The target is a DUF4325 domain-containing protein from Eubacteriales.

Target sequence: MHDVKVYLEFDKMITSLAGNRLGREVYKKQIADKMTDKGVLAILPEYIEDIASSFYEGIFAELKEKYGTERAHELLSIYTNNEYINNKMNDIRETYGV

Starting minibinder: MTRREMVRLYNRVIDKIGPAELFQEFVDMAGDLMAMGVSLKELLPQMLELFDEEREEVISAIGKELYEEFKTKAKEYLN

Modelled complex:
Amino acid sequence: MHDVKVYLEFDKMITSLAGNRLGREVYKKQIADKMTDKGVLAILPEYIEDIASSFYEGIFAELKEKYGTERAHELLSIYTNNEYINNKMNDIRETYGV
Amino acid sequence: MTRREMVRLYNRVIDKIGPAELFQEFVDMAGDLMAMGVSLKELLPQMLELFDEEREEVISAIGKELYEEFKTKAKEYLN
């Protein structure tokens, strides 16, 4: 159960998130200083229509490097009301996670 | 074709091209540009130009069917 909720913010109302570099930056700038041993729930803005696997990999990268894949996904969850994105995140986790 | 449909086609292509080392900086640049406010309509011409220049490598990464679908739909979306 996560004890911190973070509403991810972007400078413009962008519709797509891609790139490992962007993912790492979002984690570092918006999530890292709020991380606890109980973890963070990160909320995607509703105007995001899709995310690329590279972005997903990037936002988890520092956590995976520090704690391994399983613990990283215990510490960070990404929430959205968009079922398309939720299904895609599940597929990404199955393909690149353990 | 709607903006949402074009975004999703774009991301299908991005997902398949991203593992190739040749395209990693492009994927990072595209993501950064869109996060700074560059629209998909502004990005697509650069992407199409790159795909023409690197045609065989793109087809190797994403397959000919998706390559042709992307080119056709992106050009239609831009017009």
């Amino acid at each position: 159960m996560h004890d911190v909720k973070v509403y991810l913010e972007f400078d413009k109302m962008i519709t797509s998130l891609a790139g490992n570099r962007l993912g790492r930056e979002v984690y570092k700038k918006q999530i890292a200083d709020k991380m606890t041993d109980k973890g963070v729930l990160a909320i995607l803005p509703e105007y995001i229509e899709d995310i690329a696997s590279s972005f997903y990999e990037g936002i988890f990268a520092e956590l995976k490097e520090k704690y391994g894949t399983e613990r990283a996904h215990e510490l960070l969850s990404i929430y959205t009301n968009n079922e398309y994105i939720n299904n895609k995140m599940n597929d990404i986790r199955e393909t690149y996670g353990v | 074709m709607t903006r949402r449909e074009m975004v999703r086609l774009y991301n299908r292509v991005i997902d398949k091209i991203g593992p190739a080392e040749l395209f990693q900086e492009f994927v990072d640049m595209a993501g950064d540009l869109m996060a700074m406010g560059v629209s998909l309509k502004e990005l697509l011409p650069q992407m199409l130009e790159l795909f023409d220049e690197e045609r065989e490598e793109v087809i190797s990464a994403i397959g000919k069917e998706l390559y042709e679908e992307f080119k056709t739909k992106a050009k239609e979306y831009l017009n």

All structures here are computed, and every verdict on binding is a prediction drawn from a modeled interface, not a measurement.

What happens when the starting binder takes D28S and G31V, both in helix 2?

Prediction: The variant scores far below the start, with no reliable pose. Binder Asp28 hydrogen-bonds to the backbone of target Asn20 and Arg21, while binder Gly31 grazes target Ala18 and Leu22. Serine may fall short or valine may crowd the site; this round cannot separate them.

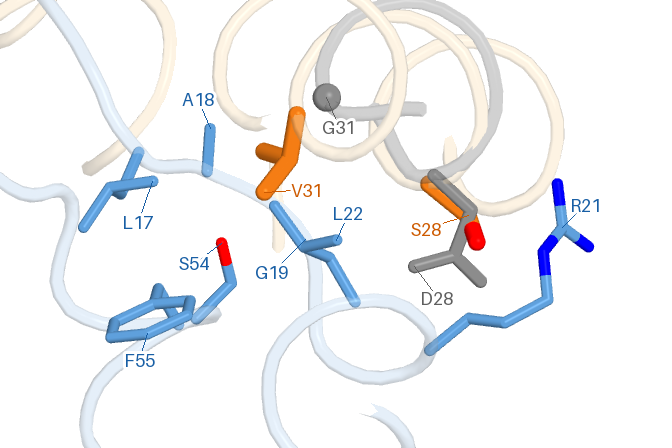
D28S and G31V overlaid on the earlier pose near target Ala18, Arg21 and Leu22, with old side chains gray, new ones orange and target residues blue. In every panel, a dashed line is a polar contact in that particular model; the text counts only contacts that most of the models share.

How does P45V, in helix 3, compare with the start?

Prediction: Predicted binding is stronger, and this design becomes the incumbent. Neither proline nor valine steadily touches the target, so any benefit is probably indirect, perhaps through a more regular helix. Binder Asn11 gains a hydrogen bond to target Asp50, and binder Met34 settles against target Ile14 and Ser16, while binder Arg3 loses its salt bridge to target Glu49.

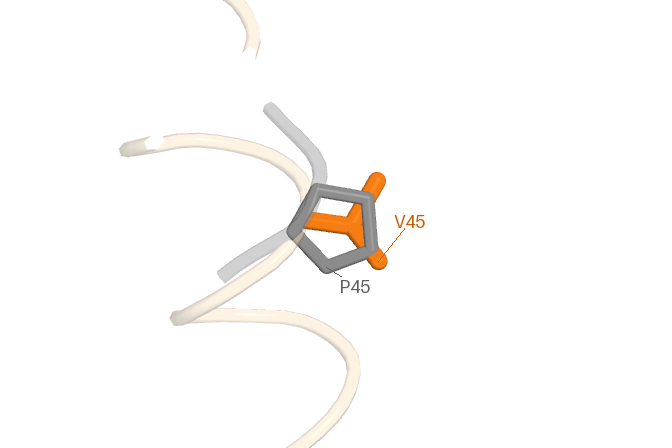
P45V, with no target residue close enough to draw.

What does D28H do on its own?

Prediction: It is predicted to be very harmful, leaving no trustworthy pose. Aspartate's compact, negative side chain suits the backbone NH groups of target Asn20 and Arg21, where a helix begins. A bulkier, largely neutral histidine probably cannot substitute.

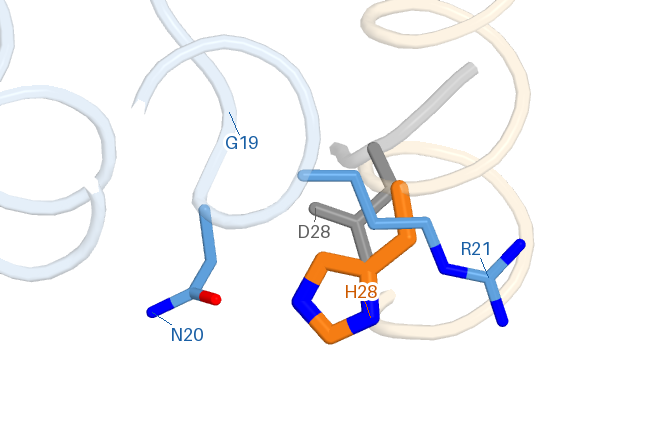
D28H beside target Gly19, Asn20 and Arg21.

How does helix 2 fare with D28Y and D32V?

Prediction: Predicted affinity is much lower, and the binder's placement is uncertain. Besides replacing Asp28, the pair removes binder Asp32, which forms a salt bridge with target Arg21, though it also lies near the like-charged target Glu25. Losing either acid could be responsible.

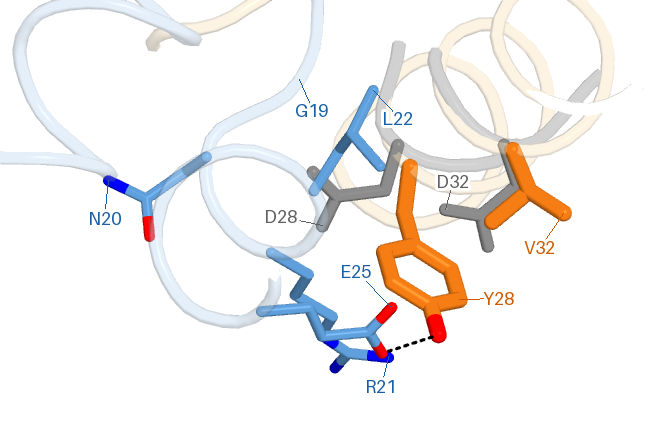
D28Y and D32V near target Asn20, Arg21, Leu22 and Glu25.

What is the effect of V27Q, in helix 2?

Prediction: It scores far below the incumbent. Binder Val27 only brushes target Gly19 and Ser54, whereas glutamine hydrogen-bonds to Ser54. However, binder Arg4 loses contact with target Glu49, and binder Met34 with target Ile14. A new hydrogen bond need not improve an interface overall.

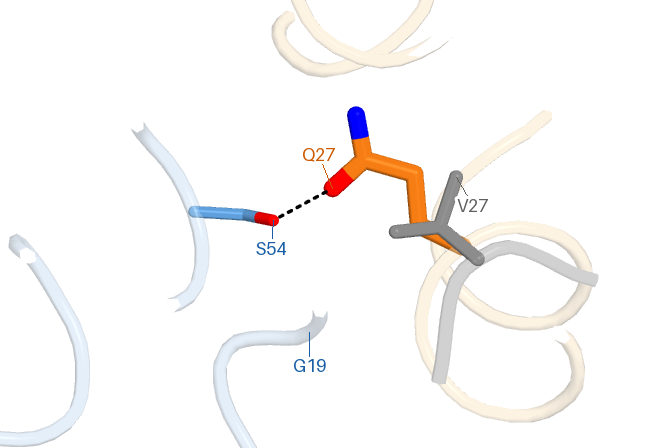
V27Q beside target Gly19 and Ser54.

Does R8K, in helix 1, change the outlook?

Prediction: Predicted binding is much weaker. Lysine lies against target Tyr84 as arginine does, and binder Arg3 even regains its salt bridge to target Glu49, so the contacts do not explain the drop. Arginine's flat guanidinium group may suit the aromatic ring better.

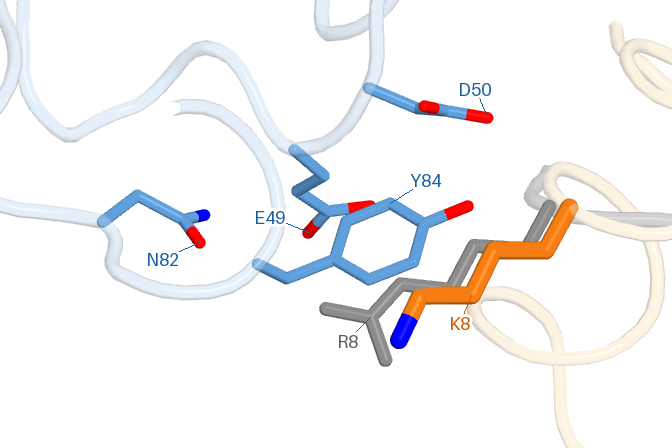
R8K near target Glu49, Asp50 and Tyr84.

Where does V27A leave the design?

Prediction: Far below the incumbent in predicted affinity. Alanine still skims target Gly19 but no longer reaches Ser54, and the binder's Arg4 and Met34 lose the same contacts as with glutamine. Since both smaller and more polar replacements fare badly, valine's branched, nonpolar shape may help seat helix 2.

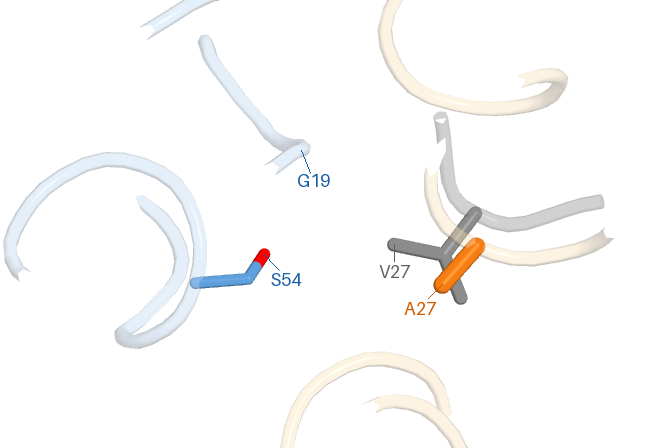
V27A beside target Gly19 and Ser54.

What follows from combining R8K with E25M, in helix 2?

Prediction: The pair is predicted to be very harmful, and no dependable pose emerges. Methionine cannot form the salt bridge that binder Glu25 makes with target Arg21. But R8K alone already scores poorly, so the cost of E25M is unresolved.

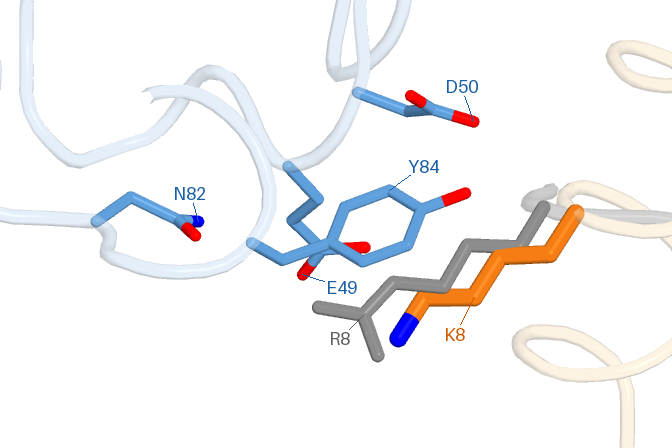
R8K near target Asp50, Asn82 and Tyr84.

And if R8K is paired with D28E?

Prediction: This variant scores well below the incumbent. Glutamate keeps the hydrogen bonds to the backbone of target Asn20 and Arg21 and also contacts Gly19, but binder Glu25 loses its salt bridge to Arg21. Although Lys8 remains against target Tyr84, R8K could account for the drop, leaving glutamate's own effect unclear.

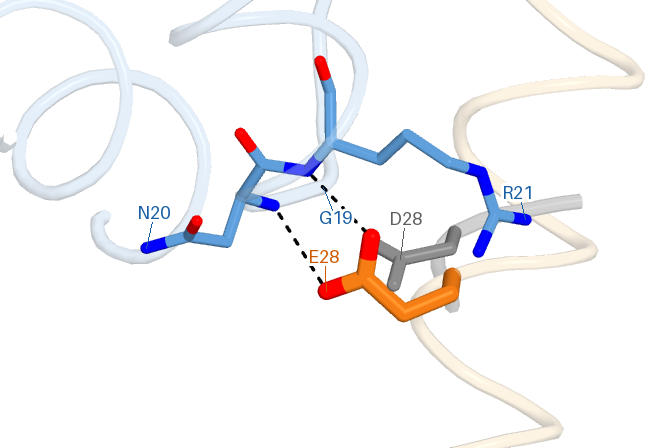
D28E beside target Gly19, Asn20 and Arg21.

What comes of G18A, in helix 1?

Prediction: Predicted affinity is higher, and G18A joins P45V in the incumbent. Glycine makes no steady target contact, while alanine lightly touches target Ser54. The methyl group may fill a small gap or steady the helix. Binder Met34 loses target Ile14 here too, so that contact appears dispensable.

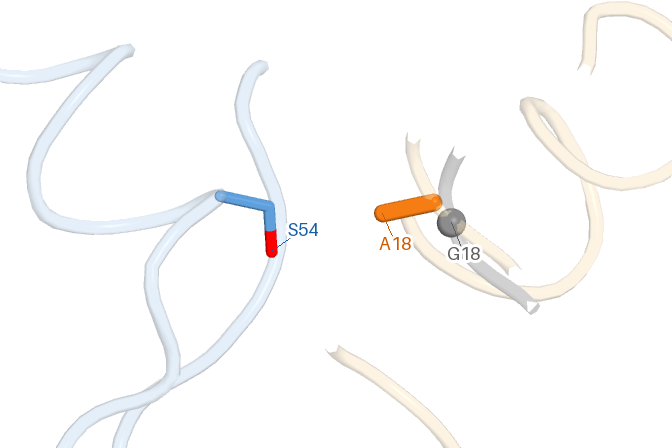
G18A beside target Ser54.

How does A18L perform at the same position?

Prediction: Predicted binding is far weaker, without a credible pose. The space beside target Ser54 seems to accommodate alanine's methyl group but not leucine's larger branch.

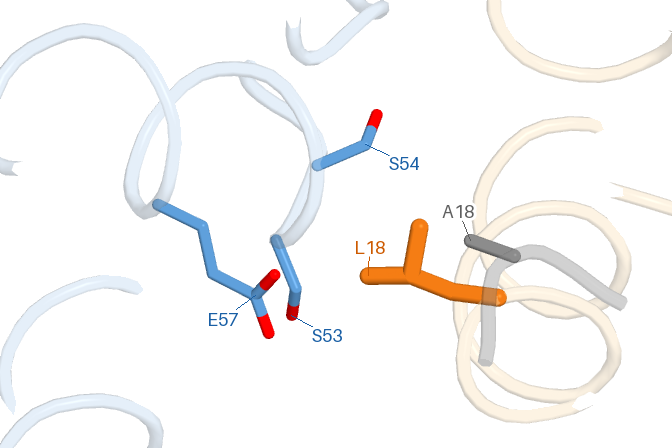
A18L near target Ser53, Ser54 and Glu57.

What does D15V, in helix 1, bring?

Prediction: Much lower predicted affinity. Binder Asp15 hydrogen-bonds to the backbone and side chain of target Ser53 and forms a salt bridge with target Lys88. Valine can do neither, and instead rests against target Ser16, Asp50 and Ala52. The pose shifts, with binder Arg8 leaving target Tyr84 for Glu49, suggesting that Asp15 holds helix 1 in register.

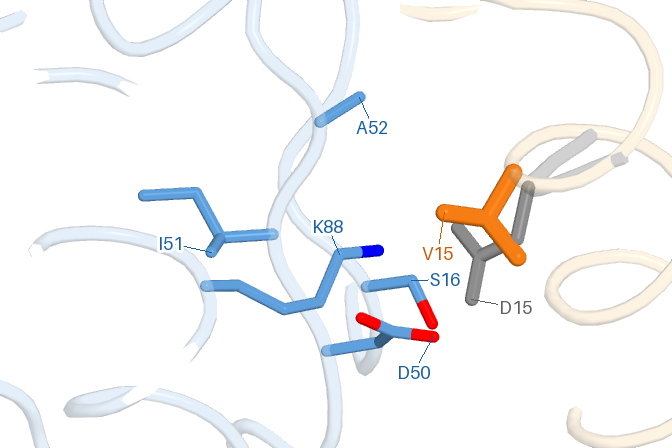
D15V near target Ser16, Asp50, Ala52 and Lys88, with the old binder overlaid on the new pose.

How do R8A and N11S, both in helix 1, compare with the incumbent?

Prediction: They score far below it, and the model finds no convincing placement. Alanine gives up the long side chain lying against target Tyr84, and serine may be too short for binder Asn11's hydrogen bonds to target Ser16 and Asp50. Either loss could matter.

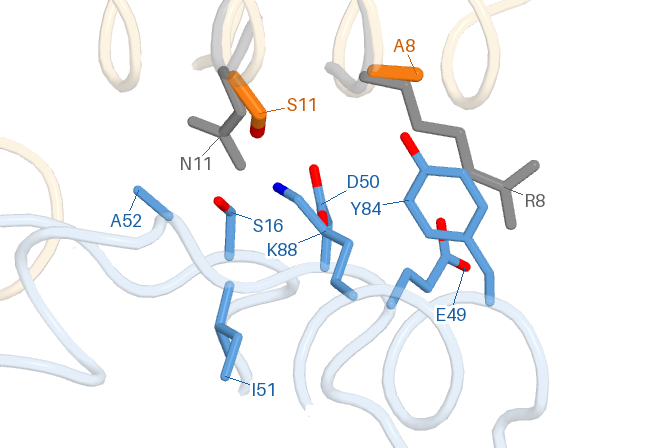
R8A and N11S overlaid on the earlier pose near target Ser16, Asp50 and Tyr84.

What is the outcome of G31R, in helix 2?

Prediction: The edit is predicted to be severely harmful, with the pose left in doubt. Even without a side chain, binder Gly31 grazes target Ala18 and Leu22. There is probably little room here, which would also fit the earlier variant containing G31V.

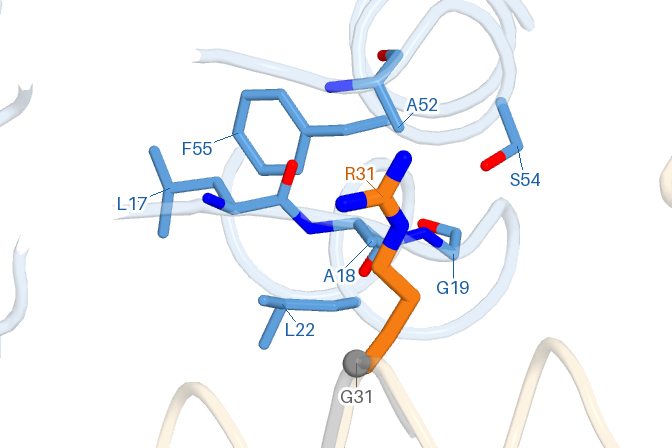
G31R overlaid on the earlier pose near target Ala18, Gly19, Leu22 and Phe55.

What about V7L, in helix 1, together with A20V, in a loop?

Prediction: The pair is predicted to be helpful, and both edits enter the incumbent. Valine at binder position 7 only skims target Thr15, Ser16 and Asp50, whereas the longer leucine nestles against Thr15 and Ser16. Binder Arg3 also recovers its salt bridge to target Glu49. Binder position 20 makes no steady contact before or after, so leucine is the more visible explanation, but neither edit is tested alone.

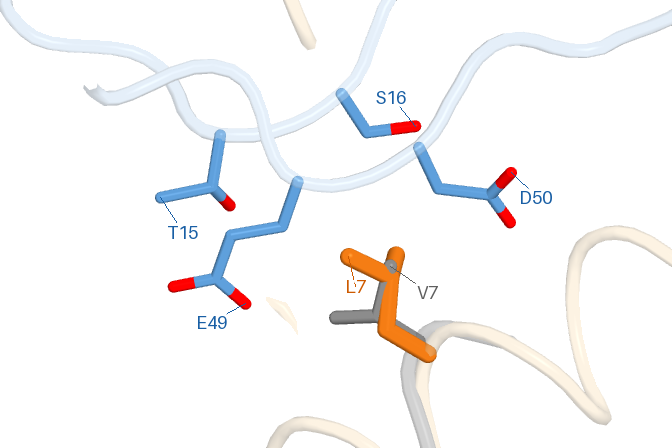
V7L near target Thr15, Ser16, Glu49 and Asp50.

How does the binder respond to R8F and D28F?

Prediction: Predicted binding is much weaker, and no pose is reliable. Phenylalanine at binder position 28 cannot hydrogen-bond to the backbone of target Asn20 and Arg21. A ring at position 8 might stack with target Tyr84, but any such benefit cannot be judged from this pair.

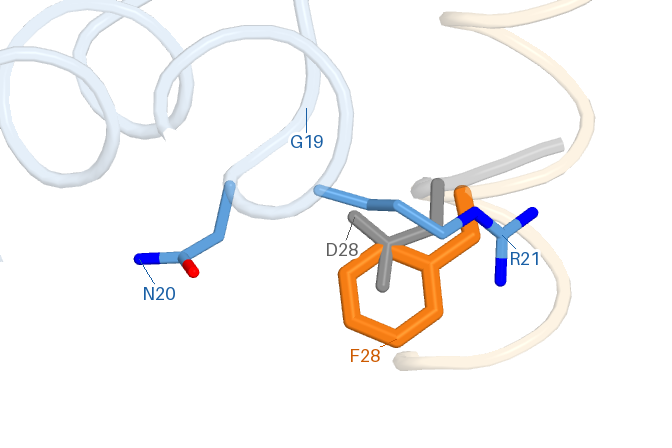
D28F overlaid on the earlier pose beside target Gly19, Asn20 and Arg21.

What does L7Y do in helix 1?

Prediction: It is predicted to be harmless, scoring about level with the incumbent, which keeps leucine. Tyrosine stays against target Ser16 but gives up Thr15, and binder Arg3 loses its salt bridge to target Glu49. The position seems to tolerate a larger side chain.

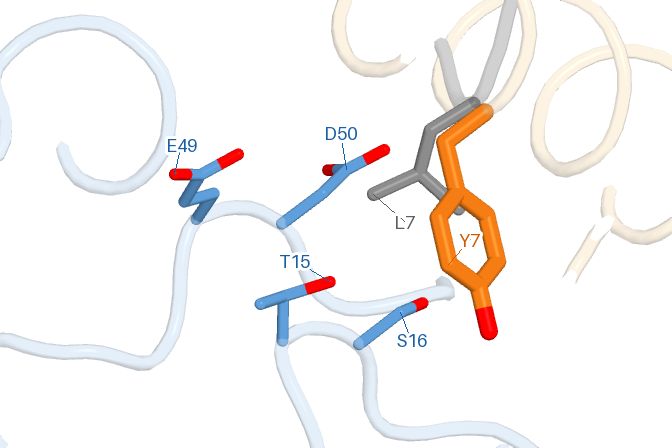
L7Y near target Thr15, Ser16, Glu49 and Asp50.

The best design overall carries V7L, G18A, A20V and P45V. It scores far above the start and has a confidently predicted interface.

Final sequence: MTRREMLRLYNRVIDKIAPVELFQEFVDMAGDLMAMGVSLKELLVQMLELFDEEREEVISAIGKELYEEFKTKAKEYLN

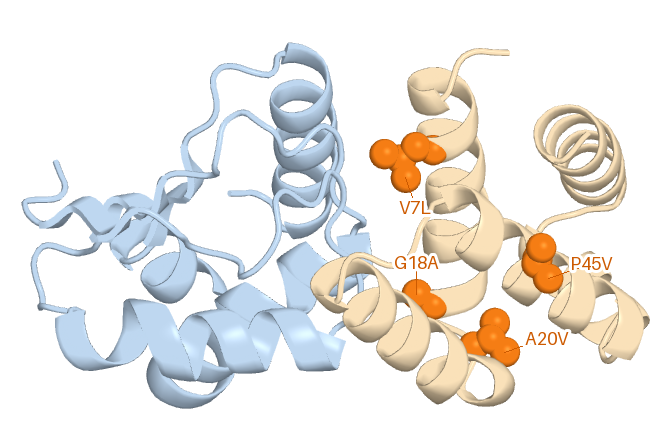
The final complex, with the target pale blue, the binder pale orange and side chains that differ from the start as orange spheres.

For this target, the predictions favor a binder with an aspartate anchor on each of its first two helices. Binder Asp15 engages target Ser53 and Lys88, and binder Asp28 meets the backbone of target Asn20 and Arg21. The binder's Glu25 and Asp32 add negative charge around Arg21, although neither is tested alone. Along helix 1, the favored pattern is Arg8 against target Tyr84, Asn11 hydrogen-bonding to target Ser16 and Asp50, and leucine or tyrosine at position 7 against Ser16. Binder Arg3 reaches target Thr15 and Glu49, though its salt bridge does not track the outcomes.

Close to the target, size appears decisive: the predictions prefer alanine at binder position 18, valine at 27 and glycine at 31. Binder Met34 adds nonpolar contact with target Ser16, Leu17 and Ala18, as binder Ala35 does with target Leu22. Away from the interface, valine is favored over proline at 45. The changes to avoid, by these predictions, are removing either anchor's charge, adding bulk at 18 or 31, shrinking position 27 or making it polar, and treating lysine as equivalent to Arg8.